# Reading an antibody interface with a barstar-like protein

The target is a barstar (barnase inhibitor) domain-containing protein from Psychrobacter: MSQAIYYINQNGINQNGTTLSDSIPEQAVNIPIGKVLDKENLLTSLAKACDFPSYFVHNWDSAWDCLTDSDVTHLQLSLTKTETINTKDFNVFKSIIEDAYKDFGKPQLWVIVSSEIVSSEDKD

The starting binder is an antibody Fv: VH: QVQLVQSGAEVKKPGASVKVSCKASGYIFASFPIHWVRQAPGQGLEWMGWIFARKRKTNYAQKVQGRVTMTADTSTSTAYMDLRSLRSDDTAVYYCARYNFPDANFVWGQGTTVTVSS VL: DIVMTQTPLSLSVTPGQPASISCKSSQSVLDSGGNNQLYWYLQKPGQPPQLLIYEASNRASGVPDRFSGSGSGTDFTLKISRVEAEDVGIYYCMQKMETPYTFGQGTKVEIK

The two are predicted to dock like this:
């Protein structure tokens, strides 16, 4: 079953023995994020990566609108060099991707993580 | 800041139609779906569908598919829910609602009572 | 459709005592982003629903900390640590995992 969001460990192997790097579509648009992932950095990078139109207002609601209008179908976000993640902001971002995919069939997101910042909760 | 104000109560006979309005303010109306949810007397809540004005898209619950039309007028920031071929079990309070991502919350209109009786 | 089942359907509580409401979904509401698409609402008489808990466990703004939500996947619980008179109403769980969004039957909470 297709999912809106896939996680890829930088070390390569998913739990079923399949290398997830082979699963990233070649057309996936990279959302560049540096040391800090927060609302402003996510919105700025997403808008640039997806070429959001001039009516984009820097907030989550406008991002969802622009994303669902975009022709982009596949996104990737590498967190391997990220030192600080605002968990609340990242959860809102994930909700936008989920709702866009649920209602419009796009986009899908591949999140590339190190073993130190994997998945649920703020603990690792 | 976001407000949804609905039209007044309606009394209808079986077989008639009703059109409920929902005027929005405090946000960019066209850029978000408006949801419709109803509640029969003494019963729970039932989601009916949504309309997304800017994308000209609707999504209707199967139970009301074929009898409902949701429309929007972006110049007046007003959504409409038109329910046809009314039956007595369509008697309910009808709410419009808008989902707000930052709060993970629906903002609800005050409700519109529709009574279908002979 | 995802069926949401609440228990109990009615609850009579002495003021100051705890209350617990269960909600079970017929399918998982844990999305691929790791968020449970499960919401708790309180509907007071004559009012539209108001949000208490979003994504299973997060209190909405302005909601007292006597309300807490827990659970994941298919089994969820709302707890009120000490019921007050203002907590009277009908509590609903709702799933936002897929359309049609569906609500539990409601749990009427009454004092005494």
């Amino acid at each position: 079953m297709s999912q809106a969001i896939y996680y890829i460990n930088q070390n390569g192997i998913n739990q079923n023995g399949t290398t997830l790097s082979d699963s990233i579509p070649e057309q996936a648009v990279n959302i560049p994020i540096g040391k800090v992932l927060d609302k402003e950095n996510l919105l700025t990078s997403l808008a640039k990566a997806c070429d959001f139109p001039s009516y984009f207002v820097h907030n989550w609601d406008s991002a969802w609108d622009c994303l669902t209008d975009s022709d982009v179908t596949h996104l990737q976000l590498s967190l391997t060099k990220t030192e600080t993640i605002n968990t609340k902001d990242f959860n809102v971002f994930k909700s936008i991707i989920e709702d866009a995919y649920k209602d419009f069939g796009k986009p899908q997101l591949w999140v590339i993580v190190s073993s130190e910042i994997v998945s649920s909760e703020d603990k690792d | 800041q976001v407000q949804l104000v609905q039209s007044g109560a309606e009394v209808k006979k079986p077989g008639a139609s009703v059109k409920v309005s929902c005027k929005a303010s405090g946000y960019i109306f066209a850029s978000f779906p408006i949801h419709w949810v109803r509640q029969a007397p003494g019963q729970g809540l039932e989601w009916m569908g949504w309309i997304f004005a800017r994308k000209r898209k609707t999504n209707y619950a199967q139970k009301v598919q074929g009898r409902v039309t949701m429309t929007a007028d972006t110049s007046t920031s007003t959504a409409y829910m038109d329910l046809r071929s009314l039956r007595s079990d369509d008697t309910a309070v009808y709410y419009c609602a808008r989902y707000n991502f930052p709060d993970a919350n629906f903002v609800w209109g005050q409700g519109t009572t529709v009574t279908v009786s002979s | 459709d995802i069926v949401m089942t609440q228990t109990p359907l009615s609850l009579s509580v002495t003021p100051g005592q705890p209350a617990s409401i269960s909600c079970k979904s017929s399918q998982s509401v844990l999305d691929s982003g790791g968020n449970n698409q499960l919401y708790w609402y309180l509907q007071k008489p004559g009012q539209p629903p108001q949000l208490l808990i979003y994504e299973a466990s997060n209190r909405a703004s302005g909601v007292p900390d006597r309300f807490s939500g827990s659970g994941s996947g298919t089994d969820f619980t709302l707890k009120i640590s000490r019921v007050e008179a203002e907590d009277v109403g009908i509590y609903y769980c709702m799933q936002k995992m897929e359309t049609p969004y569906t609500f539990g039957q409601g749990t009427k909470v009454e004092i005494k």

The site is mostly helical. Target Trp64 and Ile96 offer a hydrophobic surface near acidic Asp61, Asp65 and Asp69, while the light chain reaches target Glu98 and the strand carrying Ile5. Binder residues are marked heavy or light and numbered sequentially along each chain.

Every structure and outcome here comes from computation, not measurement. Each mutant is built on and compared with the reference, the best design so far.

## The acidic patch and the strand

If we make heavy p.Arg54Tyr + p.Arg98Gln + p.Phe101Met, do we lose affinity?

Prediction: yes, affinity falls sharply. In the reference, heavy Arg54 forms salt bridges with target Asp65 and Asp69, heavy Arg98 pairs with Asp61, and heavy Phe101 rests against Trp64 and Ile96. The mutant cannot be placed reliably, plausibly because it loses both complementary charge and aromatic packing.

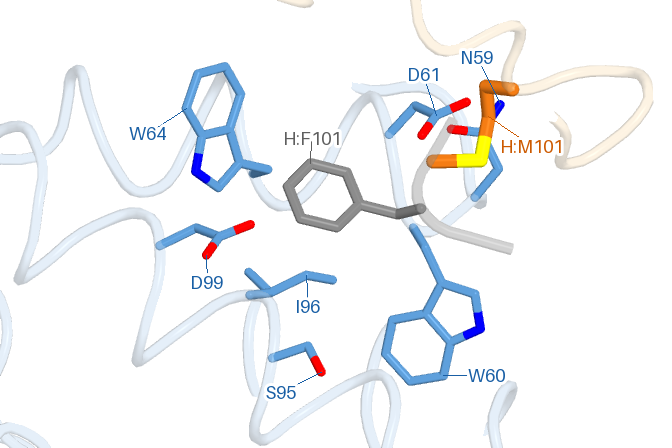
Heavy p.Phe101Met near target Trp64 and Ile96, overlaid on the reference pose, with the old side chain gray, the new orange and target residues blue. These views use one predicted model apiece and draw its polar contacts as dashes; the description keeps to bonds found in a majority of the models.

Is light p.Asp31Glu + p.Ser32Arg + p.Glu55Arg deleterious to binding?

Prediction: yes, strongly, and the binding geometry becomes uncertain. Light Ser32 normally hydrogen-bonds to target Glu98 and the backbone of Ala4 and Ile5, a niche that may be too tight for arginine. Light Glu31 also retains a negative charge at a position facing target Glu98.

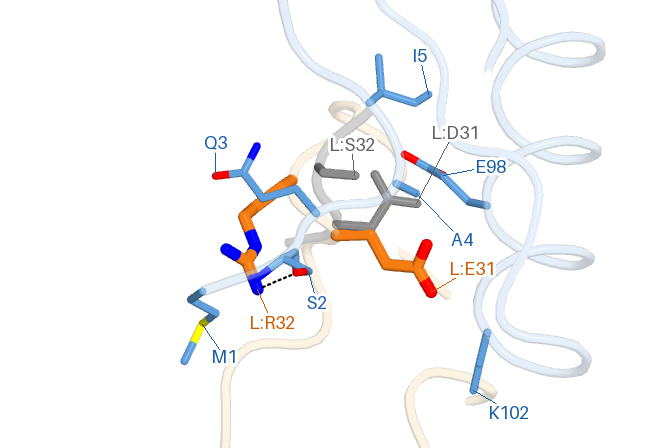
Light p.Ser32Arg + p.Asp31Glu with target Gln3, Ala4, Ile5 and Glu98.

Imagine the reference with heavy p.Lys55Ser + heavy p.Pro102Leu + light p.Asp31Thr. How would its affinity compare?

Prediction: much lower, with no dependable model of the complex. Heavy Lys55 reaches target Asp65, Asp69 and Thr68 in the reference. Short, neutral serine probably cannot replace it, although the other mutations may contribute.

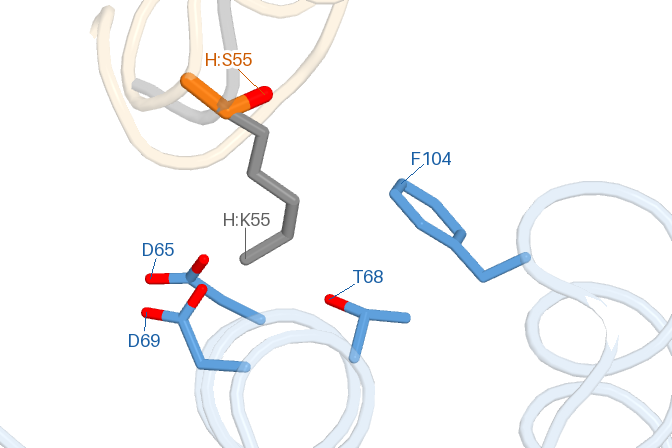
Heavy p.Lys55Ser on the reference pose, with target Asp65, Thr68 and Asp69.

How would you describe the impact of heavy p.Pro33Trp + light p.Asp31His + light p.Ser32Val on binding?

Prediction: strongly negative, most likely. Heavy Pro33 sits against target Trp64, where tryptophan may crowd the interface, and valine lacks the hydrogen-bonding hydroxyl of light Ser32. Without a trustworthy mutant structure, both explanations are tentative.

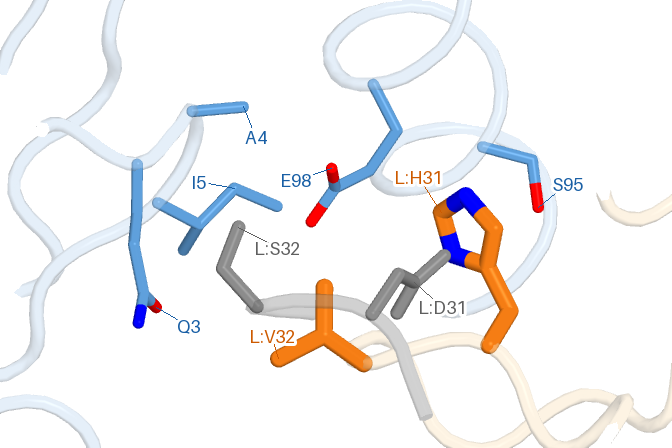
Light p.Ser32Val + p.Asp31His with target Ile5 and Glu98.

## The CDR3 loops and their neighbours

Is heavy p.Pro102Leu + light p.Glu55Asp + light p.Met97Leu worse at binding than the reference?

Prediction: no, it is far better, and becomes the reference. The mutated residues' contacts hardly explain why. Heavy 102 grazes target Trp60 instead of Asp61, light 55 loses a faint contact with Ser95, and light 97 still brushes Lys102. The fit may improve indirectly, since heavy Ser31 and Arg54 gain hydrogen bonds to target Trp64 and Thr68, respectively.

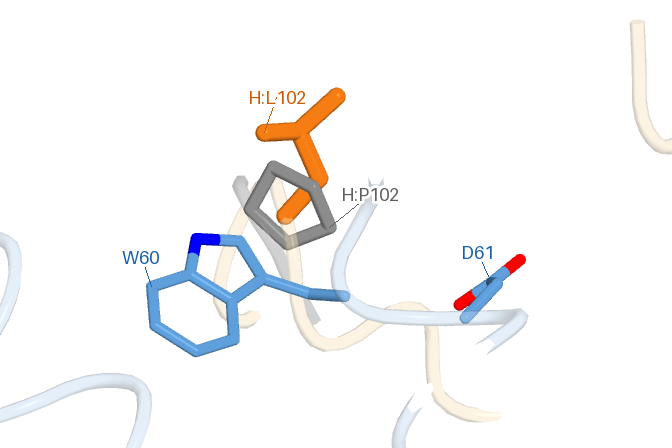
Heavy p.Pro102Leu with target Trp60 and Asp61.

What is the binding consequence of heavy p.Tyr99Ile + heavy p.Phe101Arg + light p.Tyr101Met?

Prediction: greatly reduced binding. Heavy Arg101 gains a salt bridge to target Asp99 but gives up the ring's packing against Ser95 and Ile96. Light Met101 loses tyrosine's hydrogen bond to target Lys102. The new charge pair apparently cannot cover these losses.

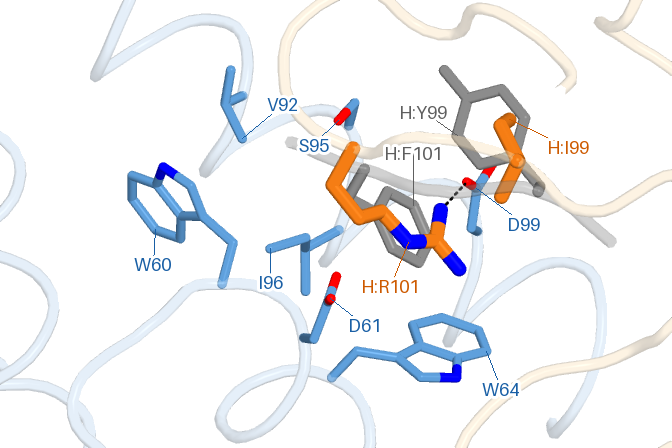
Heavy p.Phe101Arg + p.Tyr99Ile with target Trp64, Ile96 and Asp99.

If we make light p.Gly33Ser + p.Tyr54Gly + p.Tyr101Arg, do we lose affinity?

Prediction: yes, by a wide margin. The backbone of light Gly33 bonds to target Tyr7, Lys94 and Glu98, whereas serine holds only Glu98. Light Arg101 pairs with target Asp99 but brings positive charge beside Lys102, probably exchanging a hydrogen bond for repulsion.

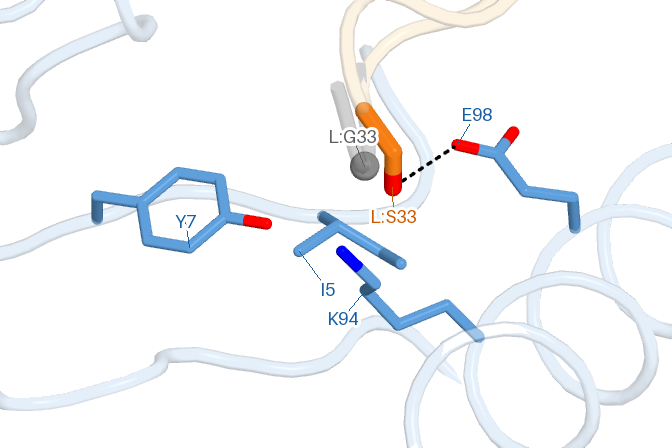
Light p.Gly33Ser with target Tyr7, Lys94 and Glu98.

Is heavy p.Arg54Lys + light p.Gly33Pro + light p.Tyr101Phe deleterious to binding?

Prediction: yes, severely, and no convincing complex emerges. Heavy 54 stays positive, but proline removes the backbone NH at light 33 and may distort that hydrogen-bonded loop. Light Phe101 also lacks the hydroxyl that bonds to target Lys102.

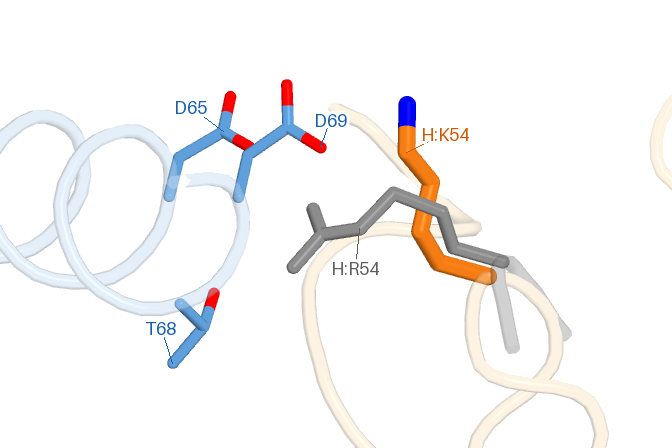
Heavy p.Arg54Lys on the reference pose, with target Asp65, Thr68 and Asp69.

Imagine the reference with heavy p.Arg98Asn + heavy p.Phe101Ile + light p.Leu97Thr. How would its affinity compare?

Prediction: far lower. Heavy Ile101 still meets target Trp64 and Ile96, but heavy Asn98 loses the salt bridge to Asp61, and heavy Ser31 releases Asp65. A looser hold on the acidic patch is a plausible cause.

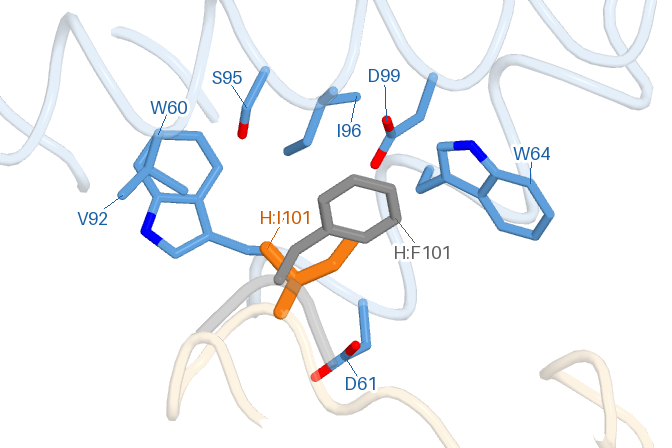
Heavy p.Phe101Ile with target Asp61, Trp64 and Ile96.

## Around target Trp64 and Glu98

How would you describe the impact of heavy p.Phe32His + heavy p.Leu102His + light p.Ser32Phe?

Prediction: very negative for binding, most likely. Heavy His32 hydrogen-bonds to target Asp61 but loses phenylalanine's contact with Trp64. Light Phe32 adds packing while giving up serine's side-chain bonds to target Ile5 and Glu98, suggesting that bulk is a poor substitute here.

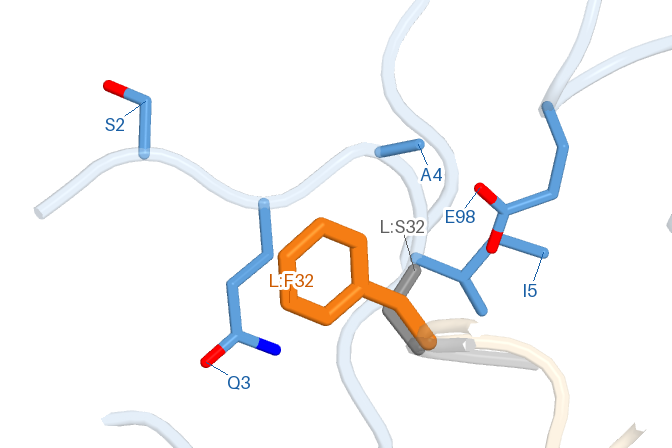
Light p.Ser32Phe with target Gln3, Ala4, Ile5 and Glu98.

Is heavy p.Arg54Lys + heavy p.Leu102Gly + light p.Asp55Glu worse at binding than the reference?

Prediction: no, it is better, and all three mutations carry forward. Heavy Lys54 keeps arginine's links to target Asp65, Asp69 and Thr68 and adds a bond to the Asp65 backbone. Heavy Gly102 skims target Trp60, Lys88 and Val92, while the restored light Glu55 brushes Asn91 and Ser95. No mutation can take sole credit, but lysine's acceptance here suggests that the earlier heavy Lys54 mutant suffers from its light chain changes.

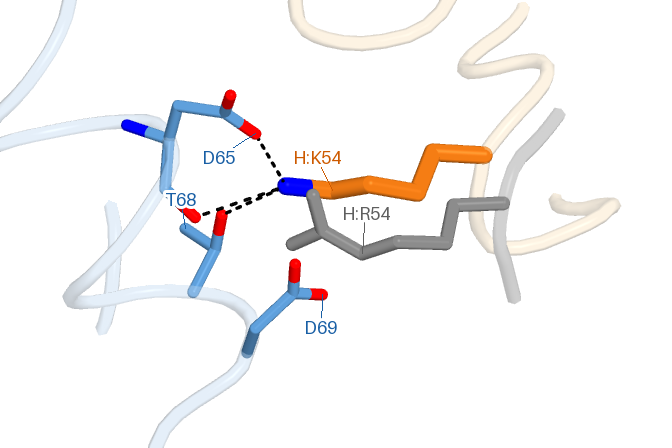
Heavy p.Arg54Lys with target Asp65, Thr68 and Asp69.

What is the binding consequence of heavy p.Arg98Asn + heavy p.Tyr99Arg + light p.Ser32Pro?

Prediction: much weaker binding, with no reliable placement. The arginine that pairs with target Asp61 is gone, and one next door at heavy 99 apparently does not rescue the design. Light Pro32 lacks both the hydroxyl and the backbone NH that serine offers target Glu98.

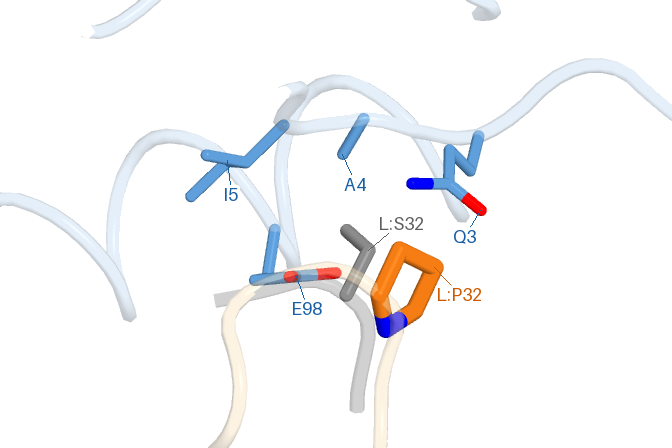
Light p.Ser32Pro on the reference pose, with target Ile5 and Glu98.

## Heavy chain aromatics and light CDR1

If we make heavy p.Trp50Leu + light p.Asp31Leu + light p.Gly33Asn, do we lose affinity?

Prediction: yes, affinity drops steeply. Heavy Leu50 loses tryptophan's contact with target Asp103, and light Asn33 loses glycine's backbone bonds, though it still bonds to target Glu98. These losses seem to outweigh any relief from removing the negative charge at light 31.

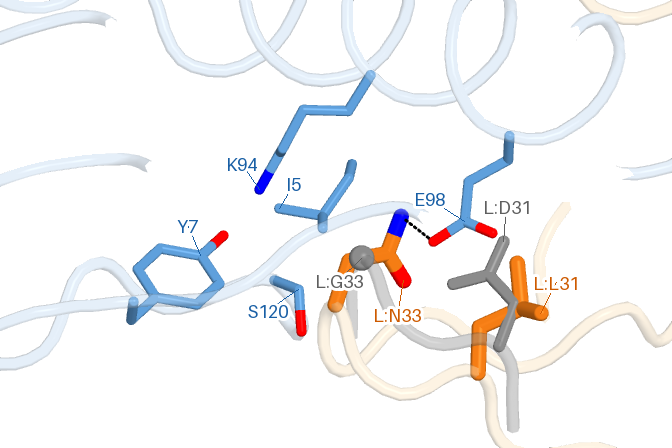
Light p.Gly33Asn + p.Asp31Leu with target Tyr7, Lys94 and Glu98.

Is heavy p.Phe52Glu + heavy p.Phe101Tyr + light p.Asp31Tyr deleterious to binding?

Prediction: yes, deleterious. Both tyrosines gain hydrogen bonds to target Asp99, but heavy Glu52 loses the ring's contact with Trp64, and heavy Lys54 loses its hydrogen bonds to Asp65 and Thr68. An acid so near the acidic patch may be the liability.

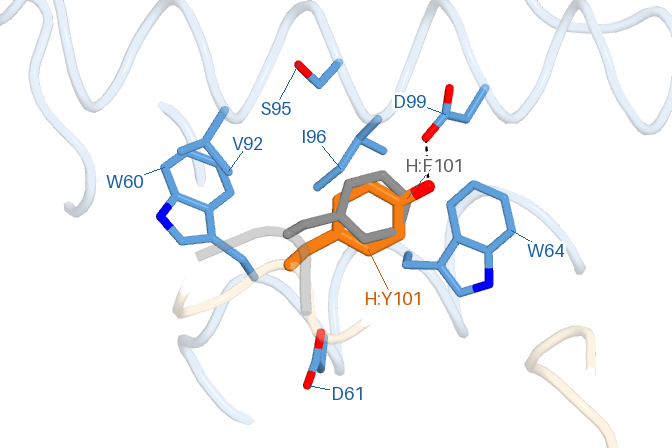
Heavy p.Phe101Tyr with target Trp64, Ile96 and Asp99.

Imagine the reference with heavy p.Phe52Met + heavy p.Gly102Ala + light p.Asp31Arg. How would its affinity compare?

Prediction: roughly unchanged, so the reference stays. Light Arg31 replaces a like-charge contact with salt bridges to target Glu98 and Asp99. However, heavy Met52 loses target Trp64, and heavy Lys54 again sheds hydrogen bonds, so gains and losses may cancel.

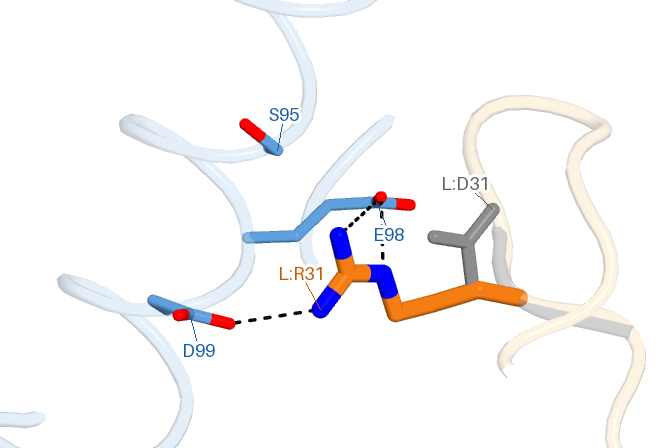
Light p.Asp31Arg with target Ser95, Glu98 and Asp99.

## The whole interface

The best design is: VH: QVQLVQSGAEVKKPGASVKVSCKASGYIFASFPIHWVRQAPGQGLEWMGWIFAKKRKTNYAQKVQGRVTMTADTSTSTAYMDLRSLRSDDTAVYYCARYNFGDANFVWGQGTTVTVSS VL: DIVMTQTPLSLSVTPGQPASISCKSSQSVLDSGGNNQLYWYLQKPGQPPQLLIYEASNRASGVPDRFSGSGSGTDFTLKISRVEAEDVGIYYCMQKLETPYTFGQGTKVEIK

It differs from the start by heavy p.Arg54Lys + heavy p.Pro102Gly + light p.Met97Leu and is predicted to bind far better.

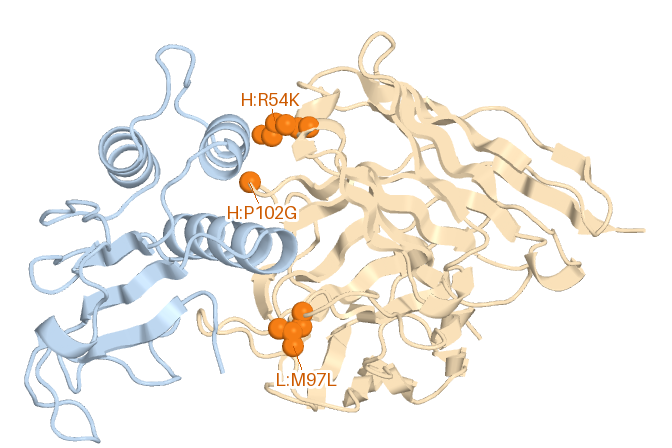
The final complex, with the target pale blue, the binder pale orange and side chains that differ from the start as orange spheres.

Because mutations arrive in groups, preferences at single positions remain inferences. The predictions favor positive charge facing the target's acidic patch: lysine or arginine at heavy 54 and arginine at heavy 98, with heavy Lys55 retained. They also favor aromatic packing, with heavy Phe32, Phe52 and Phe101 around target Trp64 and heavy Trp50 against Asp103.

On the light chain, they favor small Ser32 and Gly33 for hydrogen bonds to the target strand and Glu98, plus light Tyr101 for target Lys102. Heavy 102 appears to accept glycine, alanine or leucine. The changes to avoid are bulk or proline at light 32 and 33, an acid at heavy 52, and new salt bridges bought at the cost of existing packing and hydrogen bonds.